# Designing a minibinder for an Imm1 family immunity protein

The target is an Imm1 family immunity protein from Allokutzneria.

Target sequence: MIDVIFRDLSTSDGRQVGLQARTADDVEQVIDALAQPKSASGMVTHDGRELWEGKYPDHELVVVIDGELDLGALYYWDRDTPRARTLGPGGGPDFEDENVDFPPASWLPRAQIANALAEFIATGHRPTCVTWQAIPQTW

Starting binder: FRPLWDADPPSLNLVSAIRRFARVLDRNGVIVPSFETFLRNASAEPPDDDGRRRFRYVDPATGAVLEATLR

This is the structural model for those sequences.
């Protein structure tokens, strides 16, 4: 199971929304929620992974869906996997919020992002069904 | 300032702030070789009344210090 948390920026205080996903149908519901206008980036954690020092998730997956373009992008790292963004054909939006940057080459069809989230639920590791590019400078 | 693992039990807001601070390091050209290096060399003050924290990172290779305040 994964937990997905994002802010709904259509509210004045940026209300936090929490979703859980176990199945492919749950993943589609998460993607539909993230595709709404003014949904911020989703922070994703897998409940099958151990906590770093008993306190912090040892992994990070961040997802953004552009509902108008039907595109999505992922950012990933974990204890064994350096930071990376998804690699697409280019021409997507230049996205930035408090959690993540996604340059134009980061974006894939939203159906591929759904498949990647389903793989992450099943494996607890960086999805292999999408292509990744390294993020320069830091871990 | 306290080491990050001595902070209050993690919440999603704290984890998000920690990750946003890592992005501040990136934007300032600070190279952090691993998350473990980040955790060992980053520290924070307790949150203020608005839930904001001052974060500090000391680059172990250069001794350079970077600070930011985040919620």
């Amino acid at each position: 199971m994964i937990d997905v948390i994002f802010r709904d920026l259509s509210t004045s205080d940026g209300r936090q929304v929490g979703l859980q996903a176990r199945t492919a149908d749950d993943v589609e519901q998460v993607i539909d929620a993230l595709a709404q206008p003014k949904s911020a980036s989703g922070m994703v954690t897998h409940d099958g992974r151990e906590l770093w020092e008993g306190k912090y998730p040892d992994h990070e997956l961040v997802v953004v869906i552009d509902g108008e373009l039907d595109l999505g992008a992922l950012y990933y790292w974990d204890r064994d996997t350096p930071r990376a963004r998804t690699l697409g054909p280019g021409g997507g939006p230049d996205f930035e919020d408090e959690n993540v940057d996604f340059p134009p080459a980061s974006w894939l069809p939203r159906a591929q992002i759904a498949n990647a989230l389903a793989e992450f639920i099943a494996t607890g590791h960086r999805p292999t069904c999408v292509t990744w590019q390294a993020i320069p400078q830091t871990w | 300032f306290r080491p990050l693992w001595d902070a209050d039990p993690p919440s999603l807001n704290l984890v998000s702030a920690i990750r946003r601070f890592a992005r501040v390091l990136d934007r300032n050209g600070v190279i952090v070789p691993s998350f473990e290096t980040f955790l060992r060399n980053a520290s924070a003050e307790p949150p203020d009344d608005d839930g904001r924290r001052r974060f500090r990172y000391v680059d172990p290779a250069t001794g350079a210090v970077l600070e930011a305040t985040l919620r």

Every structure and every effect on binding described here is computed, not measured.

## Around target Trp139

Round 1. Say we engineer I31P+F35P into the binder. Gain, loss, or no real change in predicted binding?

Prediction: A large loss. Binder Phe35, in helix 2, lies against target Trp77 and Trp139, while loop residue Ile31 has no lasting contact. The variant cannot be placed reliably on the target. Proline at 35 removes an aromatic ring and may distort the helix, though either mutation could contribute.

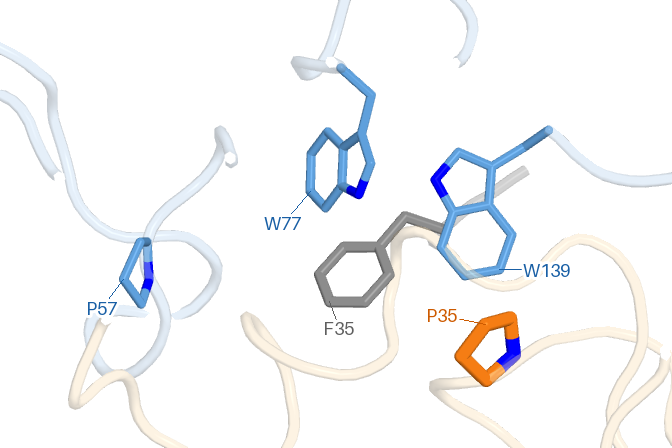
F35P overlaid on the earlier pose near target Pro57, Trp77 and Trp139, with the old side chain gray, the new one orange and target residues blue. The close-ups each come from a single predicted structure, whose polar contacts are dashed; some don't hold up in repeat predictions, and the text doesn't count them.

Round 2. Is A22N+F38I expected to make the binder less effective?

Prediction: Yes, less effective. Binder Ala22 in helix 1 and Phe38 in helix 2 both touch target Trp139, and the variant has no clear binding mode. Polar asparagine may suit that ring less well than a small methyl group, but its effect is not isolated.

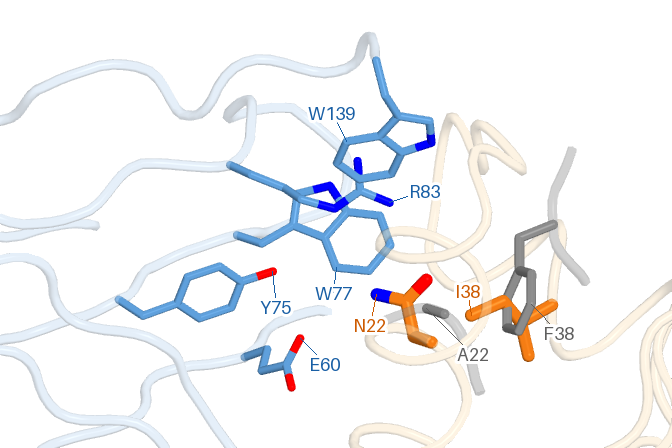
A22N+F38I with target Trp77, Arg83 and Trp139.

## Charged positions along the helices

Round 3. Classify the effect of W5M+R20H+R23W on modelled affinity: enhancing, neutral, or detrimental?

Prediction: Detrimental. In the running best, loop residue Trp5 contacts target Glu53 and Lys55, while Arg20 and Arg23 in helix 1 form salt bridges to target Glu98 and Asp101. The variant's placement is uncertain, plausibly in part because two positive charges facing an acidic patch are gone.

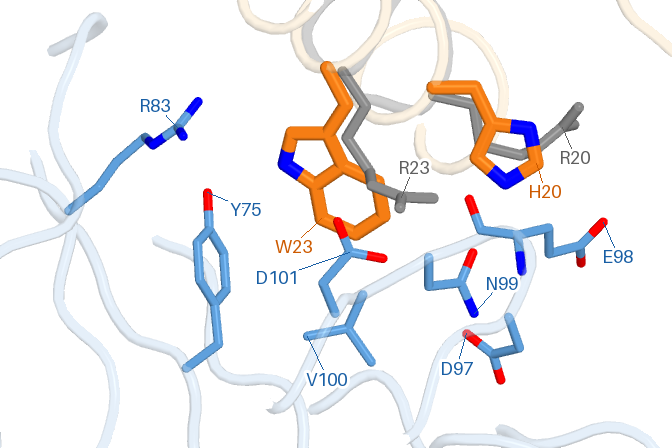
R20H+R23W overlaid on the earlier pose, near target Glu98 and Asp101.

Round 4. Suppose we introduce P10D+E36D. Does computed binding gain, lose, or hold steady?

Prediction: No real change. Binder loop position 10 gives up its packing against target Lys55 and Tyr56. In helix 2, Asp36 stays against target Trp52, adds a hydrogen bond to it and pairs with target Arg79. These changes may cancel, and the starting design remains the running best.

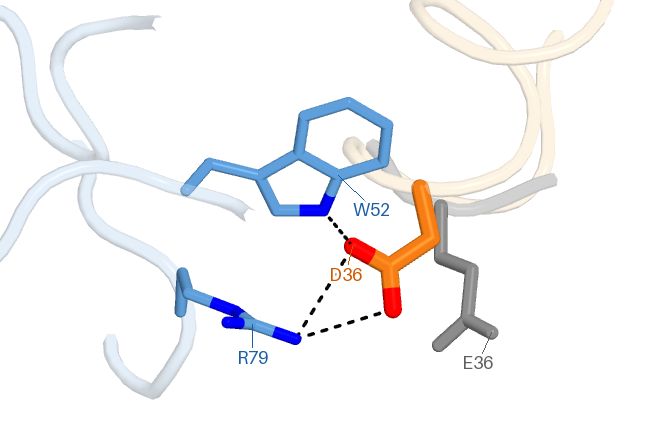
E36D with target Trp52 and Arg79.

Round 5. Does R23I+R27Y+I31L weaken predicted binding?

Prediction: Yes, greatly. Binder Arg23 and Arg27 in helix 1 both pair with target Asp101, and the latter also with target Glu96; binder Ile31 has no regular partner. No dependable complex emerges, suggesting that uncharged replacements serve this acidic surface poorly.

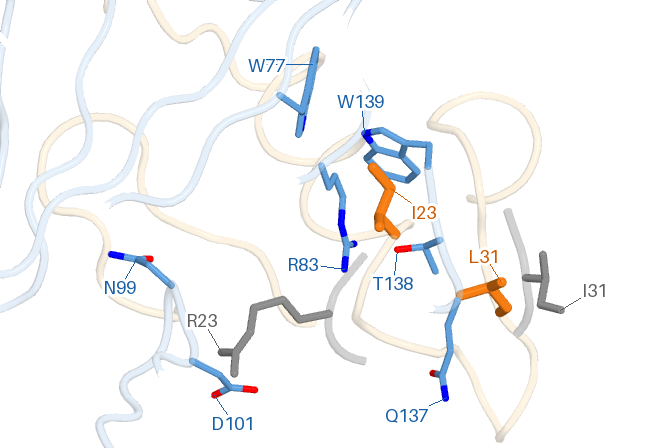
R23I+I31L overlaid on the earlier pose, near target Asn99, Asp101 and Trp139.

Round 6. Is D26E+A44Y enhancing, neutral, or detrimental for computed affinity?

Prediction: Enhancing, and both mutations are kept. Glu26 in binder helix 1 preserves the salt bridge to target Arg83, while strand position 44 has no stable contact before or after. Binder Leu12 gains packing against target Met43 and Thr45. Glutamate's extra reach may let the helix settle better, but neither mutation is tested alone.

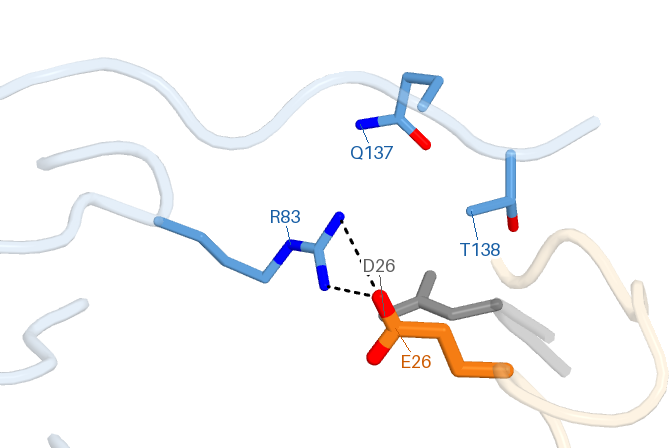
D26E with target Arg83, Gln137 and Thr138.

## The N-terminal loop and the start of helix 1

Round 7. Say we add L4V+A7Q. Gain, loss, or no real change in modelled binding?

Prediction: A gain, giving a new running best. These binder loop positions lose backbone hydrogen bonds to target Tyr56 and Lys55. However, binder Trp5 now touches target Lys55, binder Val15 meets target Tyr56, and binder Arg40 pairs with target Glu53. The new contacts may outweigh the lost ones.

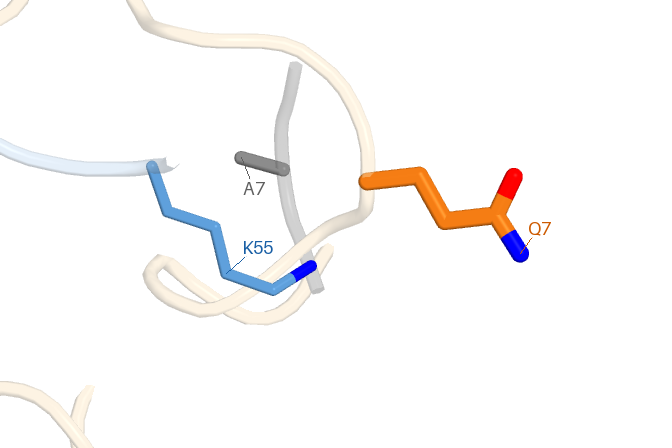
A7Q near target Lys55, with the old binder overlaid on the new pose.

Round 8. Should we expect N13E+L14E+F38Y to render the binder less effective?

Prediction: No, more effective, and all three are carried forward. In helix 1, binder position 13 trades a hydrogen bond to target Gln16 for packing, and position 14 remains without a steady partner. Binder position 38 loses regular contact with target Trp139. Although binder Arg19 gains a hydrogen bond to target Tyr56, the contacts do not clearly explain the improvement.

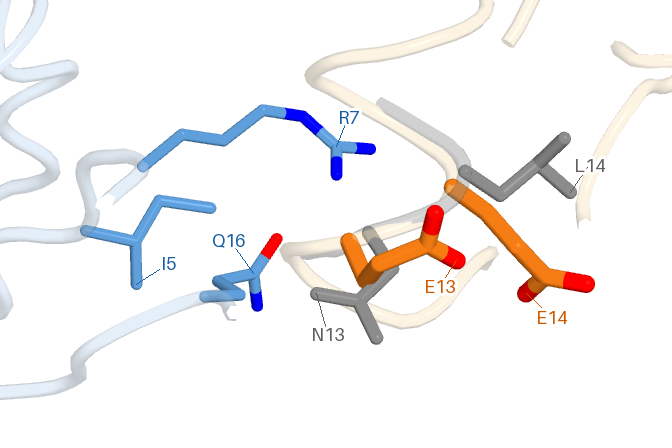
N13E+L14E with target Ile5, Arg7 and Gln16.

Round 9. Classify L12E+R23I+L39A by predicted affinity: enhancing, neutral, or detrimental?

Prediction: Strongly detrimental. Binder Leu12 normally rests on target Asp3, Met43 and Thr45, binder Arg23 on target Asn99 and Val100, and Leu39 of helix 2 on target Trp52 and Tyr56. The variant finds no convincing fit. An acid beside target Asp3, a lost positive charge and reduced hydrophobic bulk could each contribute.

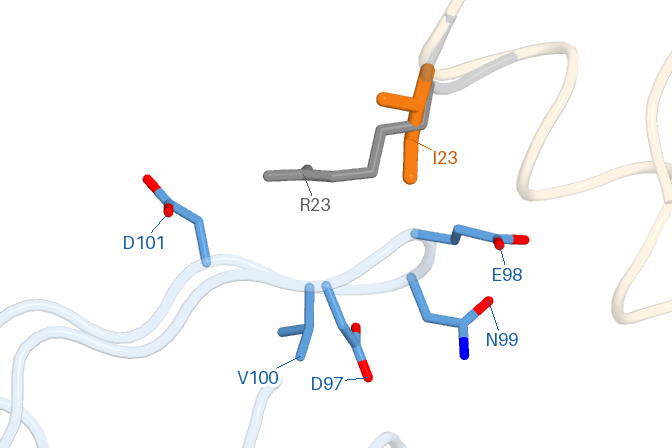
R23I overlaid on the earlier pose, near target Asn99, Val100 and Asp101.

Round 10. Suppose the binder carries L12Y+P33K+L39A. Is the expected result a gain, a loss, or no real change?

Prediction: A large loss. Both packing leucines are replaced again, along with binder loop residue Pro33, which has no consistent contact. The binding mode becomes uncertain. L39A is shared with the previous round, making it a suspect, but tyrosine may also be too bulky at position 12.

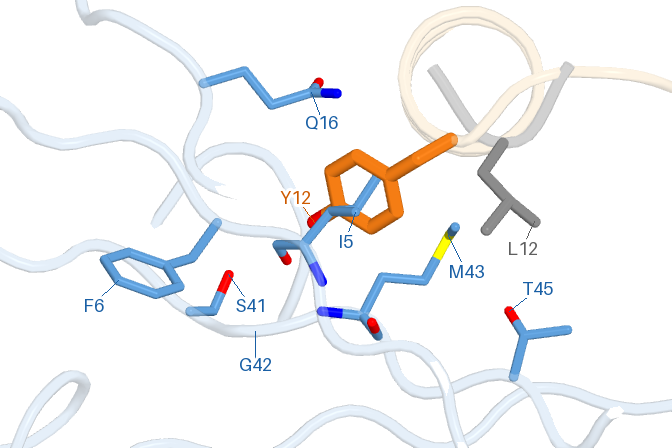
L12Y overlaid on the earlier pose, near target Ile5, Met43 and Thr45.

Round 11. Does P9E+V32M reduce computed binding?

Prediction: Yes, sharply. Binder loop position 9 keeps its contact with target Lys55 but loses Leu51. In another loop, position 32 goes from grazing target Trp139 to grazing target Trp77 and Gln137. Binder Trp5 also loses packing against target Glu53, Lys55 and Tyr56, so the rigid proline may help hold the N-terminal loop in place.

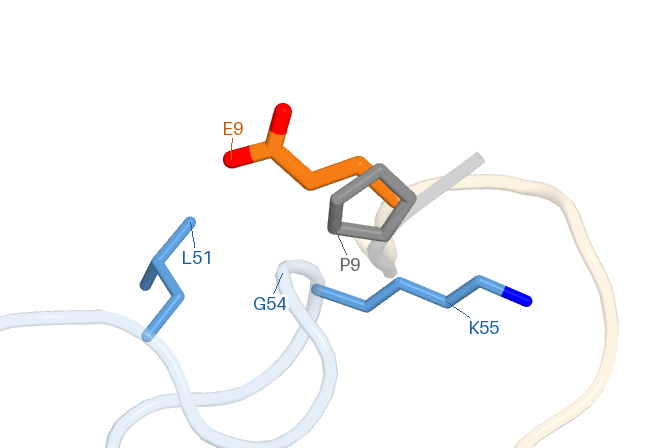
P9E with target Leu51, Gly54 and Lys55.

## The target's acidic patches and their surroundings

Round 12. How does R19A+R40K affect modelled affinity: is it enhancing, neutral, or detrimental?

Prediction: Strongly detrimental. Binder Arg19, in helix 1, lies against target Met43 and Glu60 and hydrogen-bonds to target Tyr56 and the His59 backbone. Alanine retains only the Glu60 contact. In helix 2, Lys40 touches target Trp52 instead of pairing with Glu53. Arginine's reach and hydrogen bonding may matter at either site.

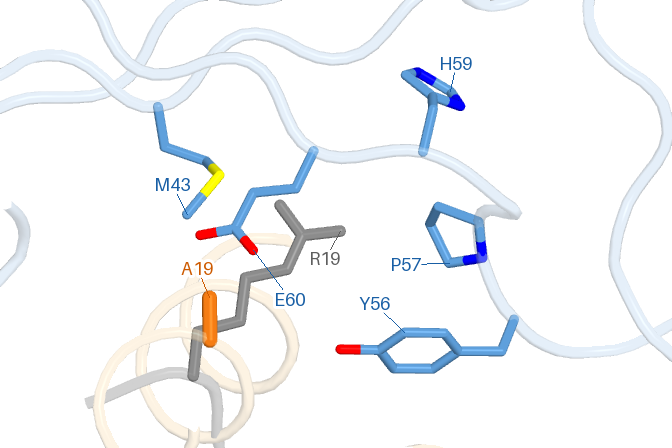
R19A with target Met43, Tyr56, His59 and Glu60.

Round 13. Say we build in R20S+L39W. Gain, loss, or no real change in predicted binding?

Prediction: A large loss. Binder Arg20 forms a salt bridge to target Glu98 despite lying near target Arg7, and binder Leu39 fits against target Trp52 and Tyr56. The variant cannot be positioned with confidence. Serine cannot supply the charge, and tryptophan may crowd the aromatic pair.

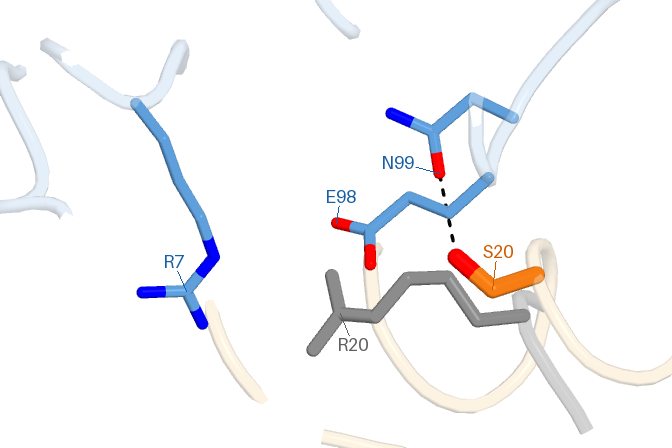
R20S with target Arg7, Glu98 and Asn99.

Round 14. Is N28E+L66V predicted to leave the binder less effective?

Prediction: No, more effective, and it becomes the running best. Neither binder position, 28 in helix 1 or 66 in strand 3, steadily touches the target before or after, so the benefit is presumably indirect. Binder Arg23 regains a salt bridge to target Asp101, lost in round 8. Binder Arg19 exchanges its earlier hydrogen bonds for one to the target Asn99 backbone and meets target Tyr75.

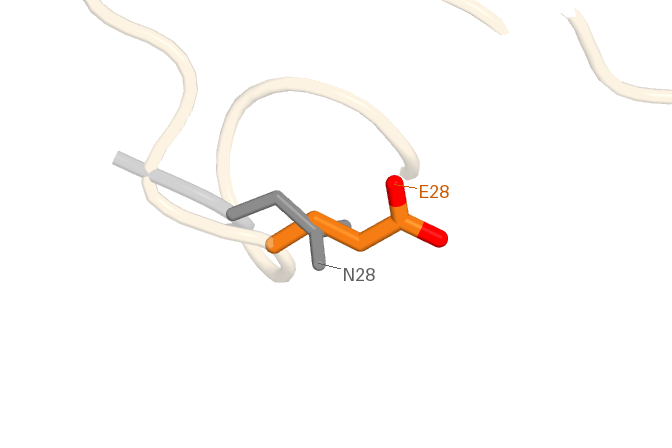
N28E, with no target residue close enough to draw.

Round 15. Classify the computed effect of W5D+R40A on affinity: enhancing, neutral, or detrimental?

Prediction: Strongly detrimental. Binder Trp5 spreads across target Trp52, Glu53, Lys55 and Tyr56, whereas aspartate makes only a backbone hydrogen bond to that lysine. Binder Ala40 cannot keep the salt bridge to target Glu53. Both mutations probably loosen the hold on the same target loop.

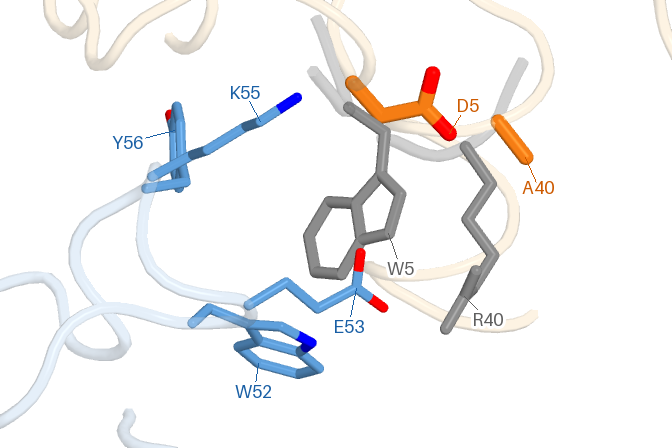
W5D+R40A with target Trp52, Glu53, Lys55 and Tyr56.

Round 16. Suppose we make E13T+E26A. Does modelled binding gain, lose, or stay level?

Prediction: A loss. Binder Thr13 hydrogen-bonds to target Gln16, which the glutamate only brushes. Binder Ala26, however, gives up both the salt bridge to target Arg83 and packing against target Trp139, which may cost more than the new bond returns.

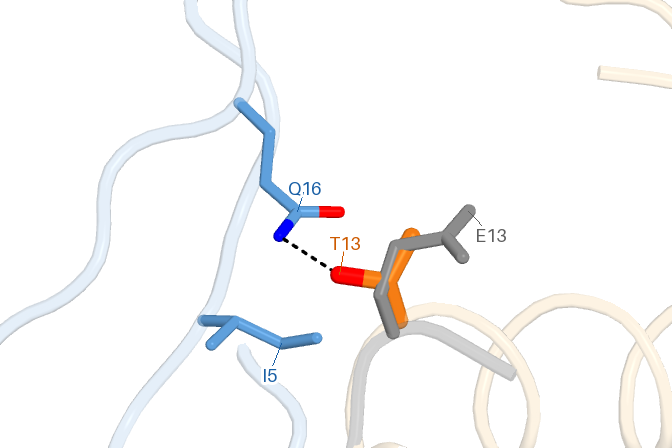
E13T with target Ile5 and Gln16.

Round 17. Does R27E+R40H lower the expected binding strength?

Prediction: Yes, by a wide margin. Binder position 27 goes from pairing with target Glu96 and Asp101 to placing a negative charge beside Glu96, where repulsion is likely. Binder His40 only skims target Glu53, so that salt bridge disappears too. A new one between binder Glu13 and target Arg7 apparently cannot compensate.

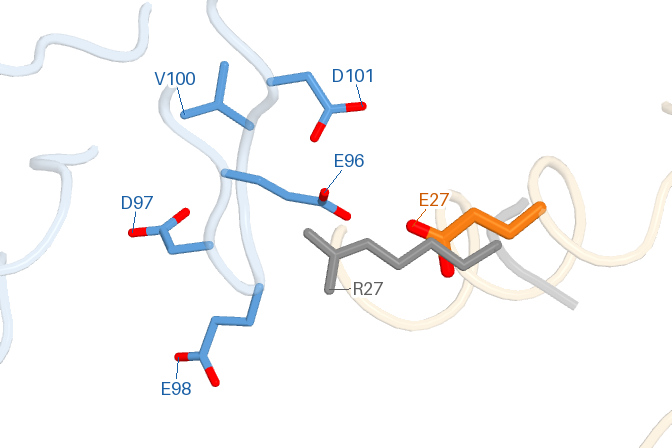
R27E with target Glu96, Asp97 and Asp101.

Round 18. For predicted affinity, is R19P+R40E enhancing, neutral, or detrimental?

Prediction: Strongly detrimental. Binder Arg19 and Arg40 pair with target Glu60 and Glu53 in the running best, and the variant yields no trustworthy arrangement. Proline may disrupt helix 1 as well as removing a charge, while glutamate may repel target Glu53.

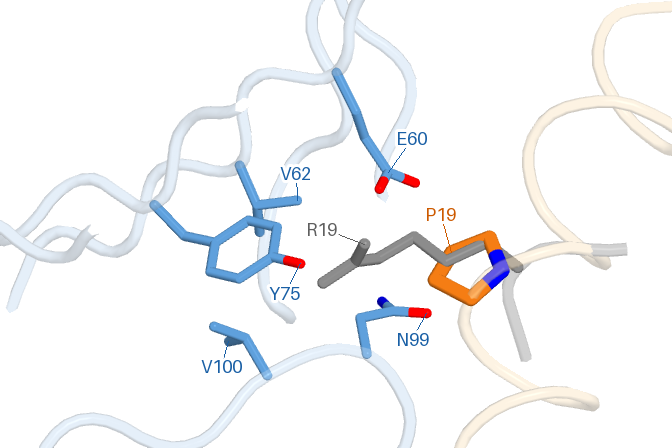
R19P overlaid on the earlier pose, near target Glu60, Tyr75 and Asn99.

## The interface as a whole

The best design comes from round 14 and carries L4V+A7Q+N13E+L14E+D26E+N28E+F38Y+A44Y+L66V. It is predicted to bind far better than the start, with a confidently modelled interface.

Final binder: FRPVWDQDPPSLEEVSAIRRFARVLEREGVIVPSFETYLRNASYEPPDDDGRRRFRYVDPATGAVVEATLR

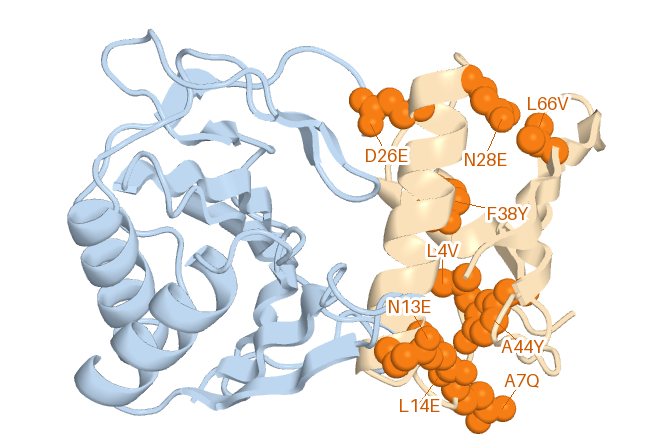
The final complex, with the target pale blue, the binder pale orange and side chains that differ from the start as orange spheres.

The predictions favor arginines at binder positions 19, 20, 23 and 27, facing target Glu60, Glu98, Asp101 and Glu96, and another at 40, facing target Glu53. Binder Glu26 supplies the opposite charge for target Arg83.

Around these charges, they favor hydrophobic packing: binder Trp5 and Leu39 against target Trp52 and Tyr56, binder Pro9 against target Leu51, and binder Leu12 on the target's strands. Binder Phe35 offers a ring to target Trp77, and small binder Ala22 sits against target Trp139.

They disfavor removing or reversing those charges, putting proline in the helices, and replacing the packing residues with charged or very differently sized ones. Because every round combines mutations, these preferences for individual positions remain inferences.